Student: The target is large ribosomal subunit protein uL13 from the DPANN group: MKMIIDAKNLILGRLATTVAKSALLGEQVDVVNCENAVLTGNKKNILLRYKIKKERGIHSKGPFIPTSPHMIVKRAIRGMIPYKKEKGKTAFKKIKCYMGIPDEFKDKKIETLPSADISKVPNLRYMTLKEISKRMGVK

The starting minibinder is: GDLELIDTNQKIFDAFERTGDLEEPLRMYEKTWRELKNDPDGQEFLDNFFEFLEEFYAMLERIENQ

Folding the sequences together gives this model.
């Protein structure tokens, strides 16, 4: 079974959870309009981040988080999947993320996820992934 | 299983989005990590998620400092 999800106005974490679950259950999932997905949040704690790294010892082989919107979405989904295991690798291969809506999908049913929509949380401060990428110096 | 861990990761991410920092997310992560003391695959799964969350938070910090 294949799903096409419109990421516009969807909260990144909830979008990633839903896609990860679907892929682990065997579904192929395409996520479109990734630049219009949103991230909420407005505070930071740099000291807490240093504490975590210091206490655990940093030996991560992980790369920097990507800065293009569709890769950010894909990386968030990867974070929800046990991608180092065979089951996770198989699930992760079923997920594809796109900027805009590719022409091949324009005649297909594109779904949204009401439970992840930003409209469910009024007055939330948020940024689109397009804005995040732009501020990180990506075109 | 994996689905329960995904639900836990969603709750941690929801806490991050609600508070805008990593304080409550870290407490949730550490509690869950200890509960998984006999499940190193589960601990690794949680660690991979929290690494993403930390990297994402650092990216947002850079934007706010502009």
């Amino acid at each position: 079974m294949k799903m096409i999800i419109d990421a516009k106005n969807l909260i990144l974490g909830r979008l990633a959870t839903t896609v990860a679950k679907s892929a682990l259950l065997g579904e192929q999932v395409d996520v479109v309009n990734c630049e219009n997905a949103v991230l909420t949040g407005n505070k930071k704690n740099i000291l807490l981040r240093y504490k975590i790294k210091k206490e655990r010892g940093i030996h991560s082989k992980g790369p920097f988080i990507p800065t293009s919107p569709h890769m950010i979405v894909k990386r968030a989904i990867r974070g929800m999947i046990p991608y180092k295991k065979e089951k996770g690798k198989t699930a992760f291969k079923k997920i594809k993320c796109y900027m805009g809506i590719p022409d091949e999908f324009k005649d297909k049913k594109i779904e949204t996820l009401p439970s992840a929509d930003i409209s469910k949380v009024p007055n939330l401060r948020y940024m689109t992934l397009k804005e995040i990428s732009k501020r990180m110096g990506v075109k | 299983g994996d689905l329960e861990l995904i639900d836990t990761n969603q709750k941690i991410f929801d806490a991050f989005e609600r508070t805008g920092d990593l304080e409550e997310p870290l407490r949730m992560y550490e509690k869950t990590w200890r509960e998984l003391k006999n499940d190193p695959d589960g601990q690794e799964f949680l660690d991979n998620f929290f690494e993403f969350l930390e990297e994402f938070y650092a990216m947002l910090e850079r934007i706010e400092n502009q």

Tutor: Every structure, gain, loss and unchanged result here is a computational estimate, not a measurement.

Student: In the binder, Y29 hydrogen-bonds to target R56, and E61 rests against target I46. Does Y to T at position 29, with E to R at position 61, impair binding?

Tutor: No; predicted binding is left intact, and the start remains the incumbent, our best so far. T29 has no stable contact, while R61 lies along target K44, N45 and I46. The substitutions may be harmless or may cancel out.

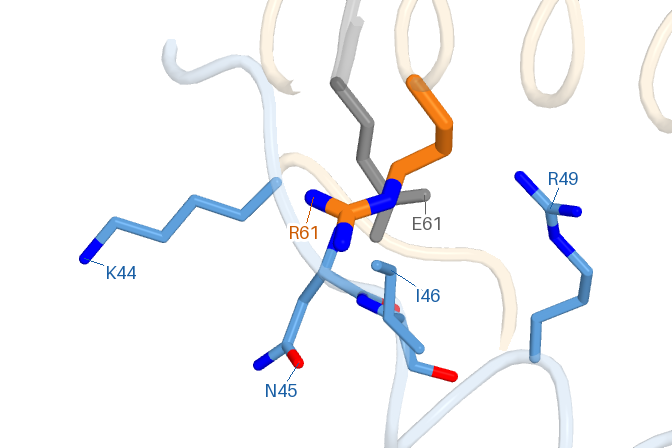
E to R at position 61 near target K44, N45 and I46, with the old side chain gray, the new orange and target residues blue. In every panel, a dashed line is a polar contact in that particular model; only those that persist from model to model count as bonds in the text.

Student: Binder A58 only grazes target R49. I'm worried A to I at position 58 might wreck binding. Should I be?

Tutor: No, it seems to leave modelled binding alone. Isoleucine settles against R49, apparently adding too little to displace the incumbent.

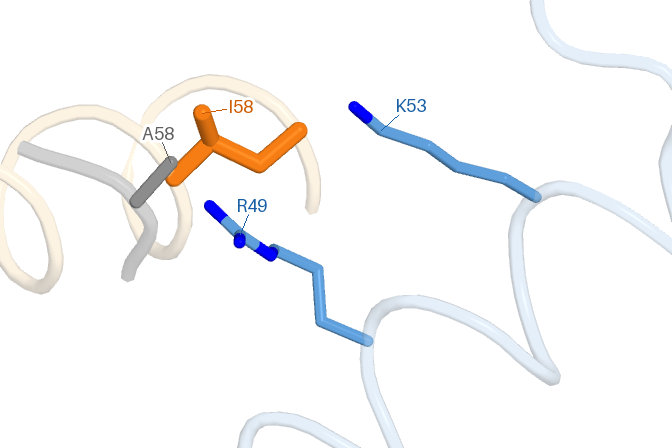
A to I at position 58, with target R49 and K53.

Student: Judge D to H at position 21, a loop residue that brushes target K44: does binding drop?

Tutor: No, it is predicted to hold steady, so the incumbent stays. Histidine merely skirts target K44, N45 and L48, suggesting a peripheral position.

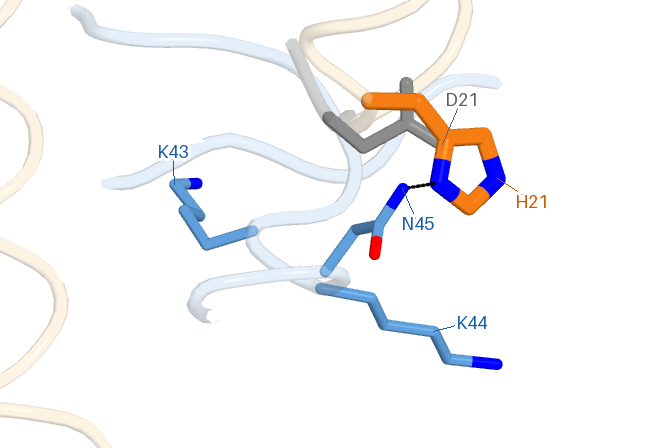
D to H at position 21, with target K43, K44 and N45.

Student: Binder L26 touches target I52, while E51 has no regular partner. Does L to M at position 26, with E to L at position 51, impair binding?

Tutor: No; computed binding is about the same. Methionine keeps the I52 contact, a like-for-like hydrophobic exchange, and leucine meets target S60. Neither is kept.

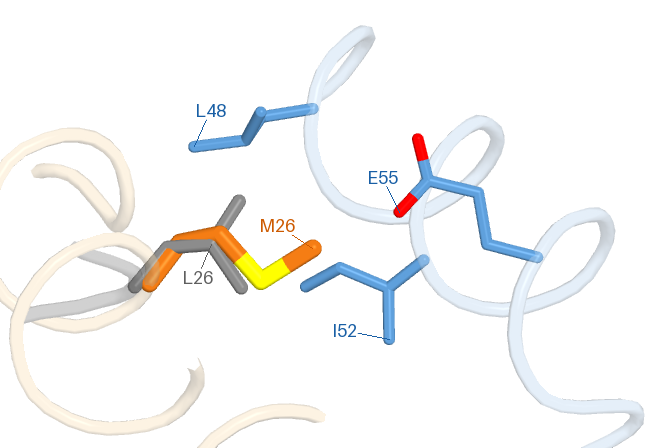
L to M at position 26, with target L48, I52 and E55.

Student: Should I worry about E to Q at position 61, where the third helix meets target I46?

Tutor: No, it is predicted to enhance binding, and this candidate becomes the incumbent. Glutamine lies against target Y50. A neutral amide may suit this spot better than either charge, though the earlier arginine came with a second substitution.

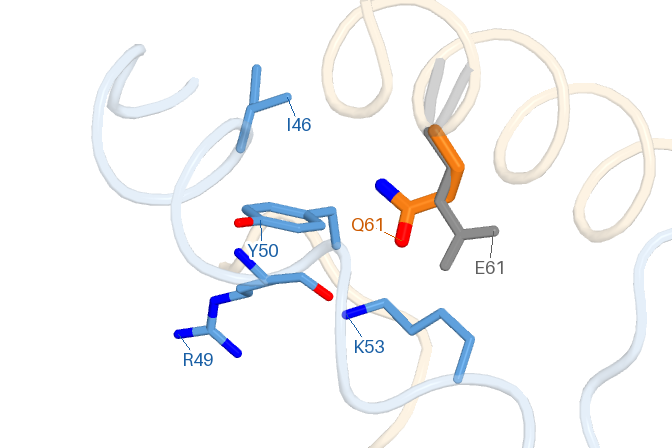
E to Q at position 61, with target I46, R49, Y50 and K53.

Student: Judge F to I at position 13, where the first helix's ring covers target L12, G13 and L39: does binding drop?

Tutor: Yes, predicted binding drops. Isoleucine touches target G13 and M80 but leaves L12 and L39, and the binder shifts. A shorter, branched side chain probably cannot replace the broad ring.

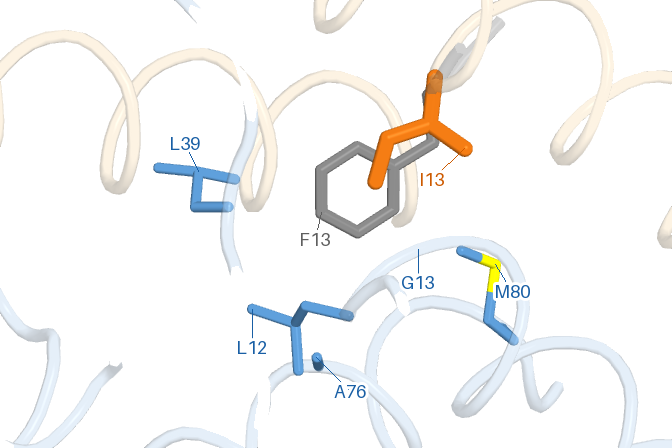
F to I at position 13, with target L12, G13, L39 and M80.

Student: Binder F52, in the third helix, sits against target I65, R75 and A76. Does F to M at position 52 impair binding?

Tutor: No, it improves predicted binding and joins Q61 in the incumbent. Methionine contacts target R75 and G79. The binder shifts: its N9 reaches target M80 and its E17 gains hydrogen bonds to target G13 and T40, though Q61 leaves target Y50. A flexible hydrophobic chain may let the helices seat better.

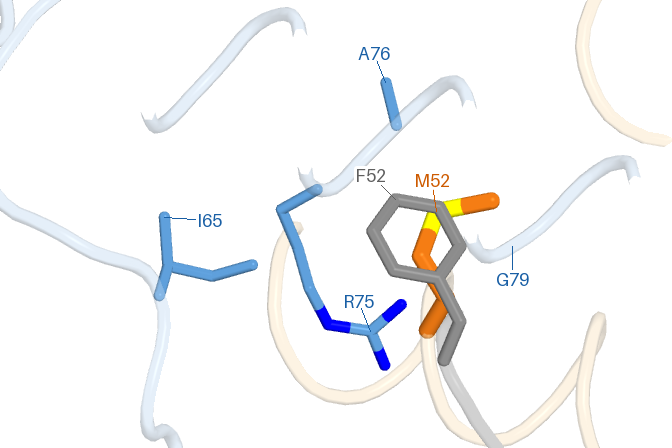
F to M at position 52, with target I65, R75, A76 and G79.

Student: Binder D14 forms a salt bridge with target R14. Should I worry about D to E at position 14?

Tutor: Yes, binding is predicted to worsen. The bridge survives, but binder L3 loses target K21. Accommodating the extra methylene may nudge the first helix out of place.

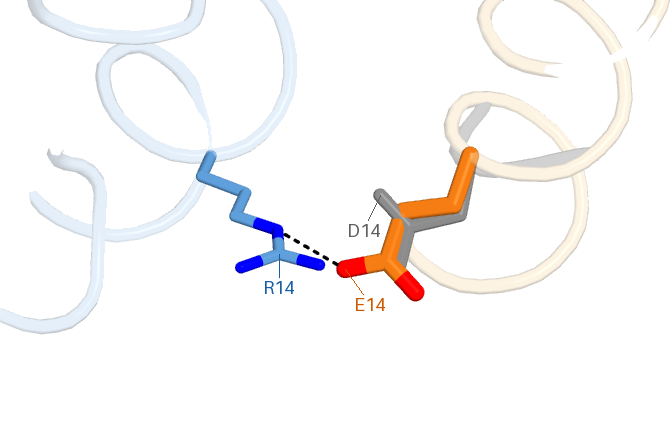
D to E at position 14, with target R14.

Student: Judge F to R at position 13, where the ring now rests on target G13: does binding drop?

Tutor: Yes, it drops in the model. Arginine still touches G13, but binder N9 loses target M80. Since isoleucine also falls short, the site seems to prefer a side chain both flat and nonpolar.

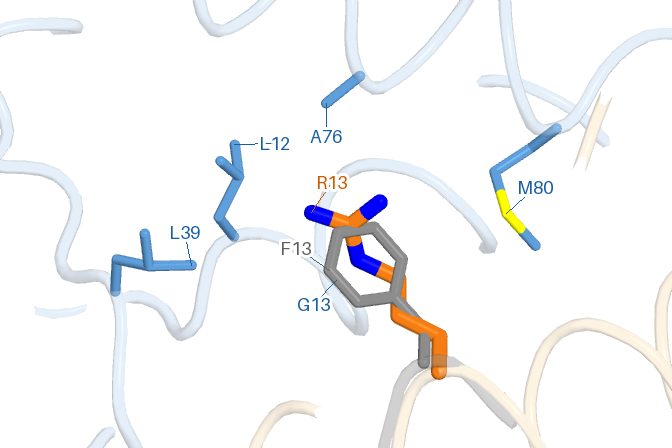
F to R at position 13, with target L12, G13, L39 and M80.

Student: Binder F49 presses on target M80. Does F to L at position 49 impair binding?

Tutor: Yes, predicted binding is impaired. L49 makes a backbone hydrogen bond with target G79 but gives up M80. Aromatic rings pair well with methionine, and that is probably what is missed.

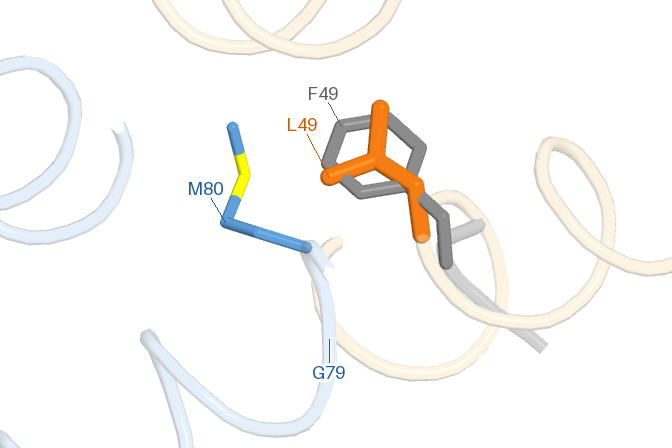
F to L at position 49, with target G79 and M80.

Student: Binder M52 contacts target R75 and G79. I'm worried M to R at position 52 might wreck binding. Should I be?

Tutor: Yes, binding is predicted to worsen sharply. The binder cannot be placed reliably, so there are no contacts to interpret. A positive charge in a largely nonpolar site beside R75 is a plausible cause.

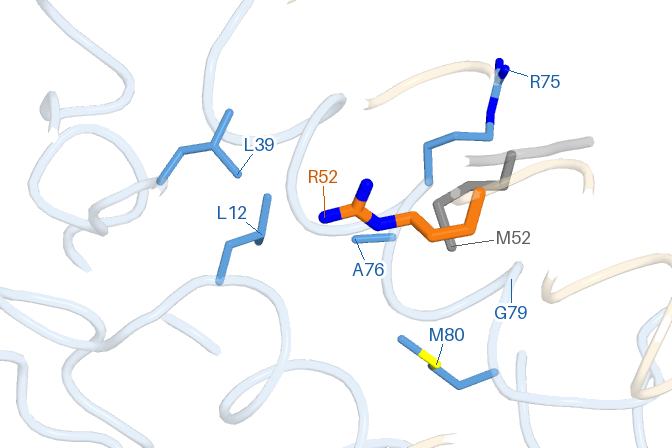
M to R at position 52, with target R75, A76, G79 and M80.

Student: Binder E55 touches target P63 and I65 and forms a salt bridge with R75. Judge E to D at position 55: does binding drop?

Tutor: Yes, computed binding drops, although aspartate keeps all those partners. Binder E17 loses its packing against target T40, so the shorter reach may tug the binder slightly out of position.

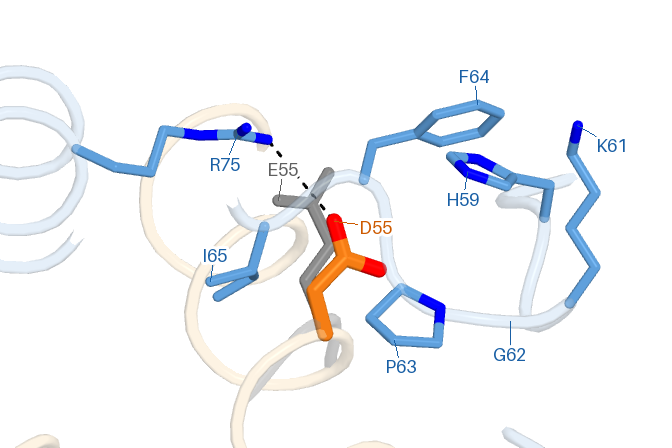
E to D at position 55, with target P63, I65 and R75.

Student: Binder E30, in the second helix, has no lasting target contact. Does E to W at position 30 impair binding?

Tutor: Yes, binding is expected to suffer. Tryptophan only skims target E55 and R56, and binder N9 loses target M80. The bulky ring seems to find no pocket.

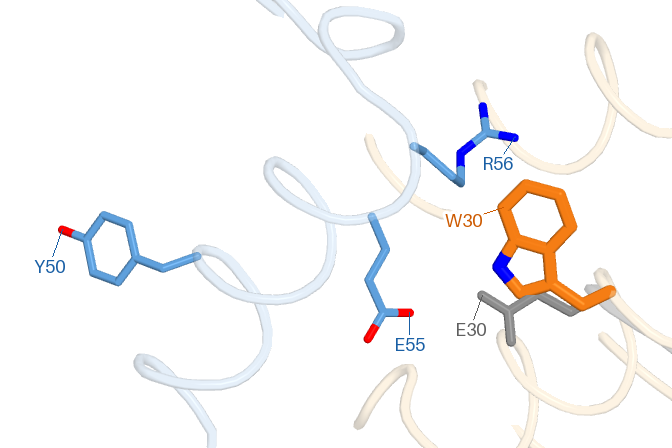
E to W at position 30, with target Y50, E55 and R56.

Student: Binder T19 lightly brushes target N42 and K43. Should I worry about T to L at position 19?

Tutor: Yes, predicted binding is far worse. Leucine hardly reaches N42, and the binder shifts, bringing its R18 near target R14. Repulsion between those positive charges may contribute.

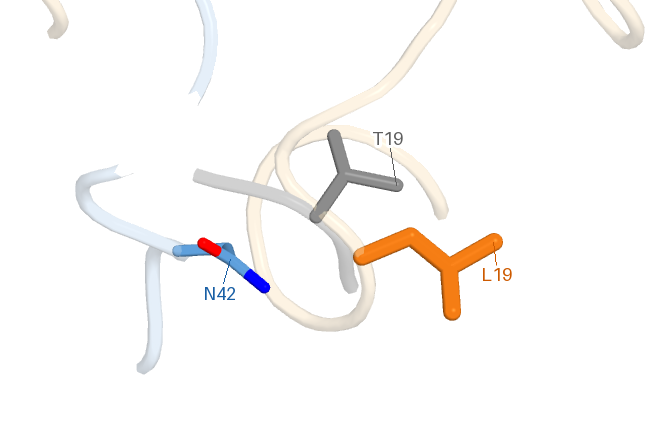
T to L at position 19, with target N42.

Student: Binder D7 forms a salt bridge with target K21, and Q10 leans on target T17. Judge D to A at position 7 with Q to G at position 10: does binding drop?

Tutor: No, predicted binding climbs, and both enter the incumbent. A7 just grazes K21, and G10 grazes target T17 and M80, but binder L3 and I6 gain target L24 and A20, respectively. Smaller residues may let the first helix lie closer, though neither substitution can be credited alone.

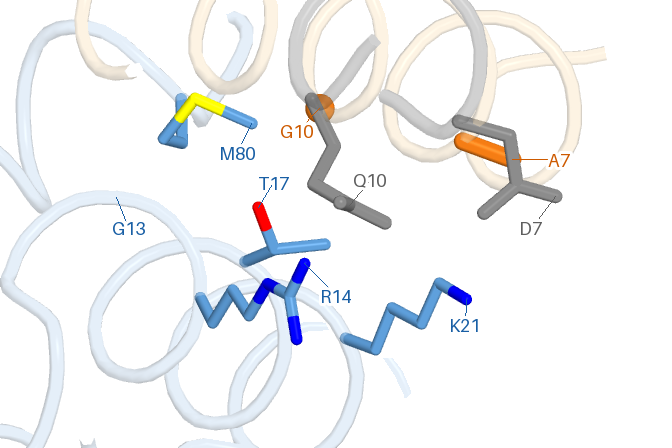
D to A at position 7 and Q to G at position 10, with target T17, K21 and M80.

Student: Binder E30 still lacks a steady partner. Does E to R at position 30 impair binding?

Tutor: No; modelled binding is left intact, and the incumbent stands. Arginine finds no partner either, and probably tolerates solvent better than tryptophan does.

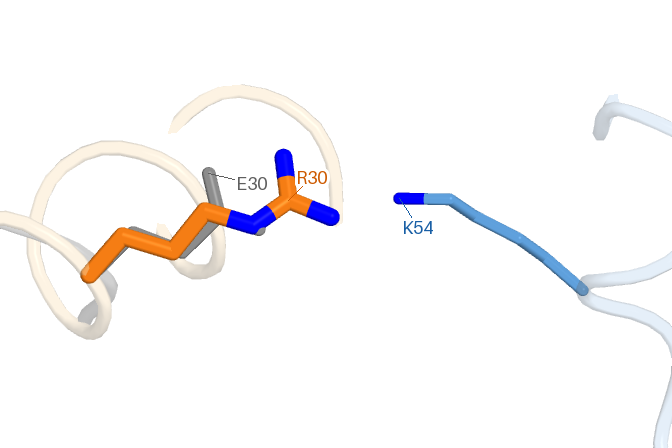
E to R at position 30, with target K54.

Student: Binder G20, in a loop, just reaches target G41 and N42. Should I worry about G to Q at position 20?

Tutor: Yes, binding is predicted to worsen. Despite a backbone hydrogen bond to N42, binder E17 loses target L39, and binder R18 approaches the like-charged target R14. The turn may need glycine's backbone freedom.

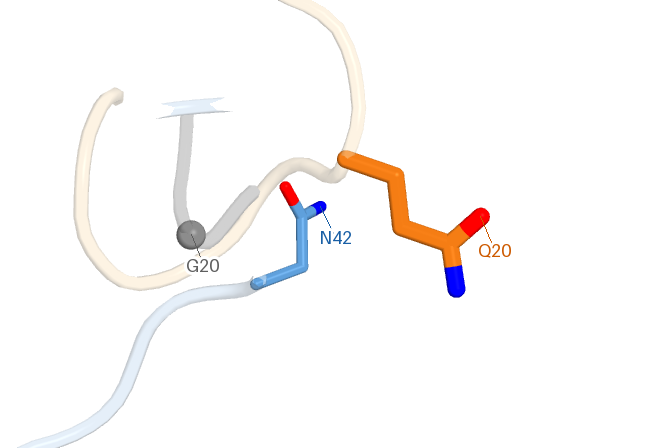
G to Q at position 20, with target N42.

Student: Binder E54 hydrogen-bonds to target Y50. Judge E to Q at position 54: does binding drop?

Tutor: No, it holds steady in the prediction, and the candidate is set aside. Glutamine only brushes target I58, H59 and S60, so the hydrogen bond looks dispensable.

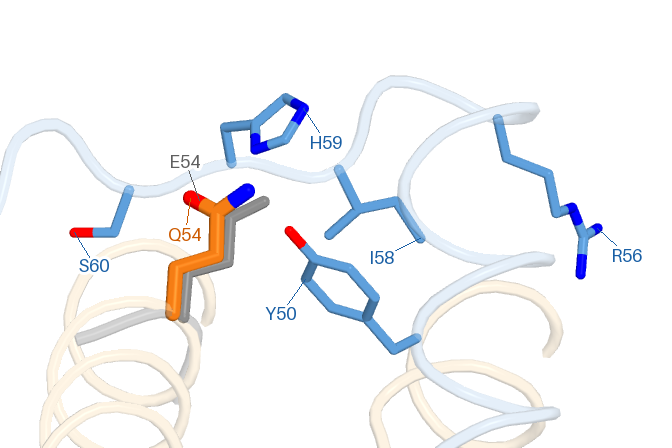
E to Q at position 54, with target Y50, I58, H59 and S60.

Student: Binder W33, in the second helix, makes no consistent target contact. Does W to R at position 33 impair binding?

Tutor: No, it improves predicted binding and is kept. Arginine has no stable partner either. Binder E54 gains target I58, while binder D47 loses its salt bridge to target R56; the contacts do not clearly explain the gain.

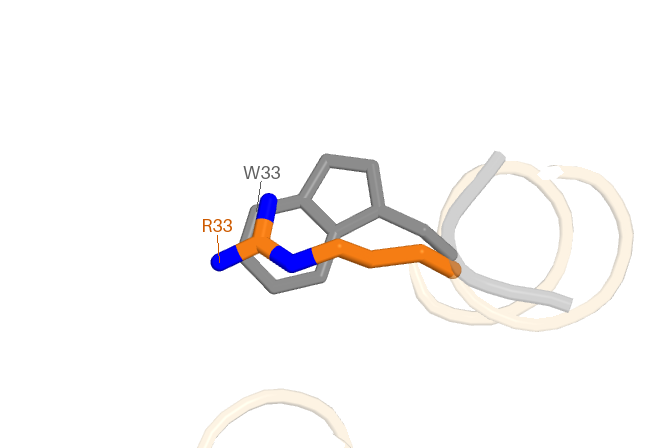
W to R at position 33, with no target residue close enough to draw.

Student: Which candidate is best overall?

Tutor: That last one, carrying A7, G10, R33, M52 and Q61. It is predicted to bind far better than the start, with a confidently modelled interface: GDLELIATNGKIFDAFERTGDLEEPLRMYEKTRRELKNDPDGQEFLDNFFEMLEEFYAMLQRIENQ

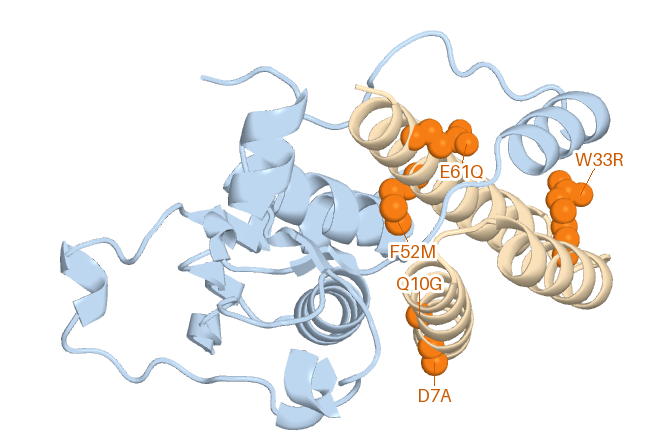
The final complex, with the target pale blue, the binder pale orange and side chains that differ from the start as orange spheres.

Student: So what does this target want from a binder?

Tutor: The predictions favor a nonpolar core from the first and third helices: aromatic F13 and F49 against target M80, and flexible M52 beside target R75 and G79. Binder F45, F56, M59, L60 and I63 extend that surface, though no candidate varies them. Around it, they favor acids of the proper length, D14 for target R14 and E55 for target R75, with binder E17 supplying hydrogen bonds. They also favor small residues at positions 7 and 10 together, glutamine at 61 and arginine over tryptophan at 33.

They argue against losing the rings at 13 and 49, swapping the acids at 14 and 55, or placing tryptophan at 30 or glutamine at 20. Above all, they disfavor arginine in the core at 52 and leucine at 19, where the first helix ends.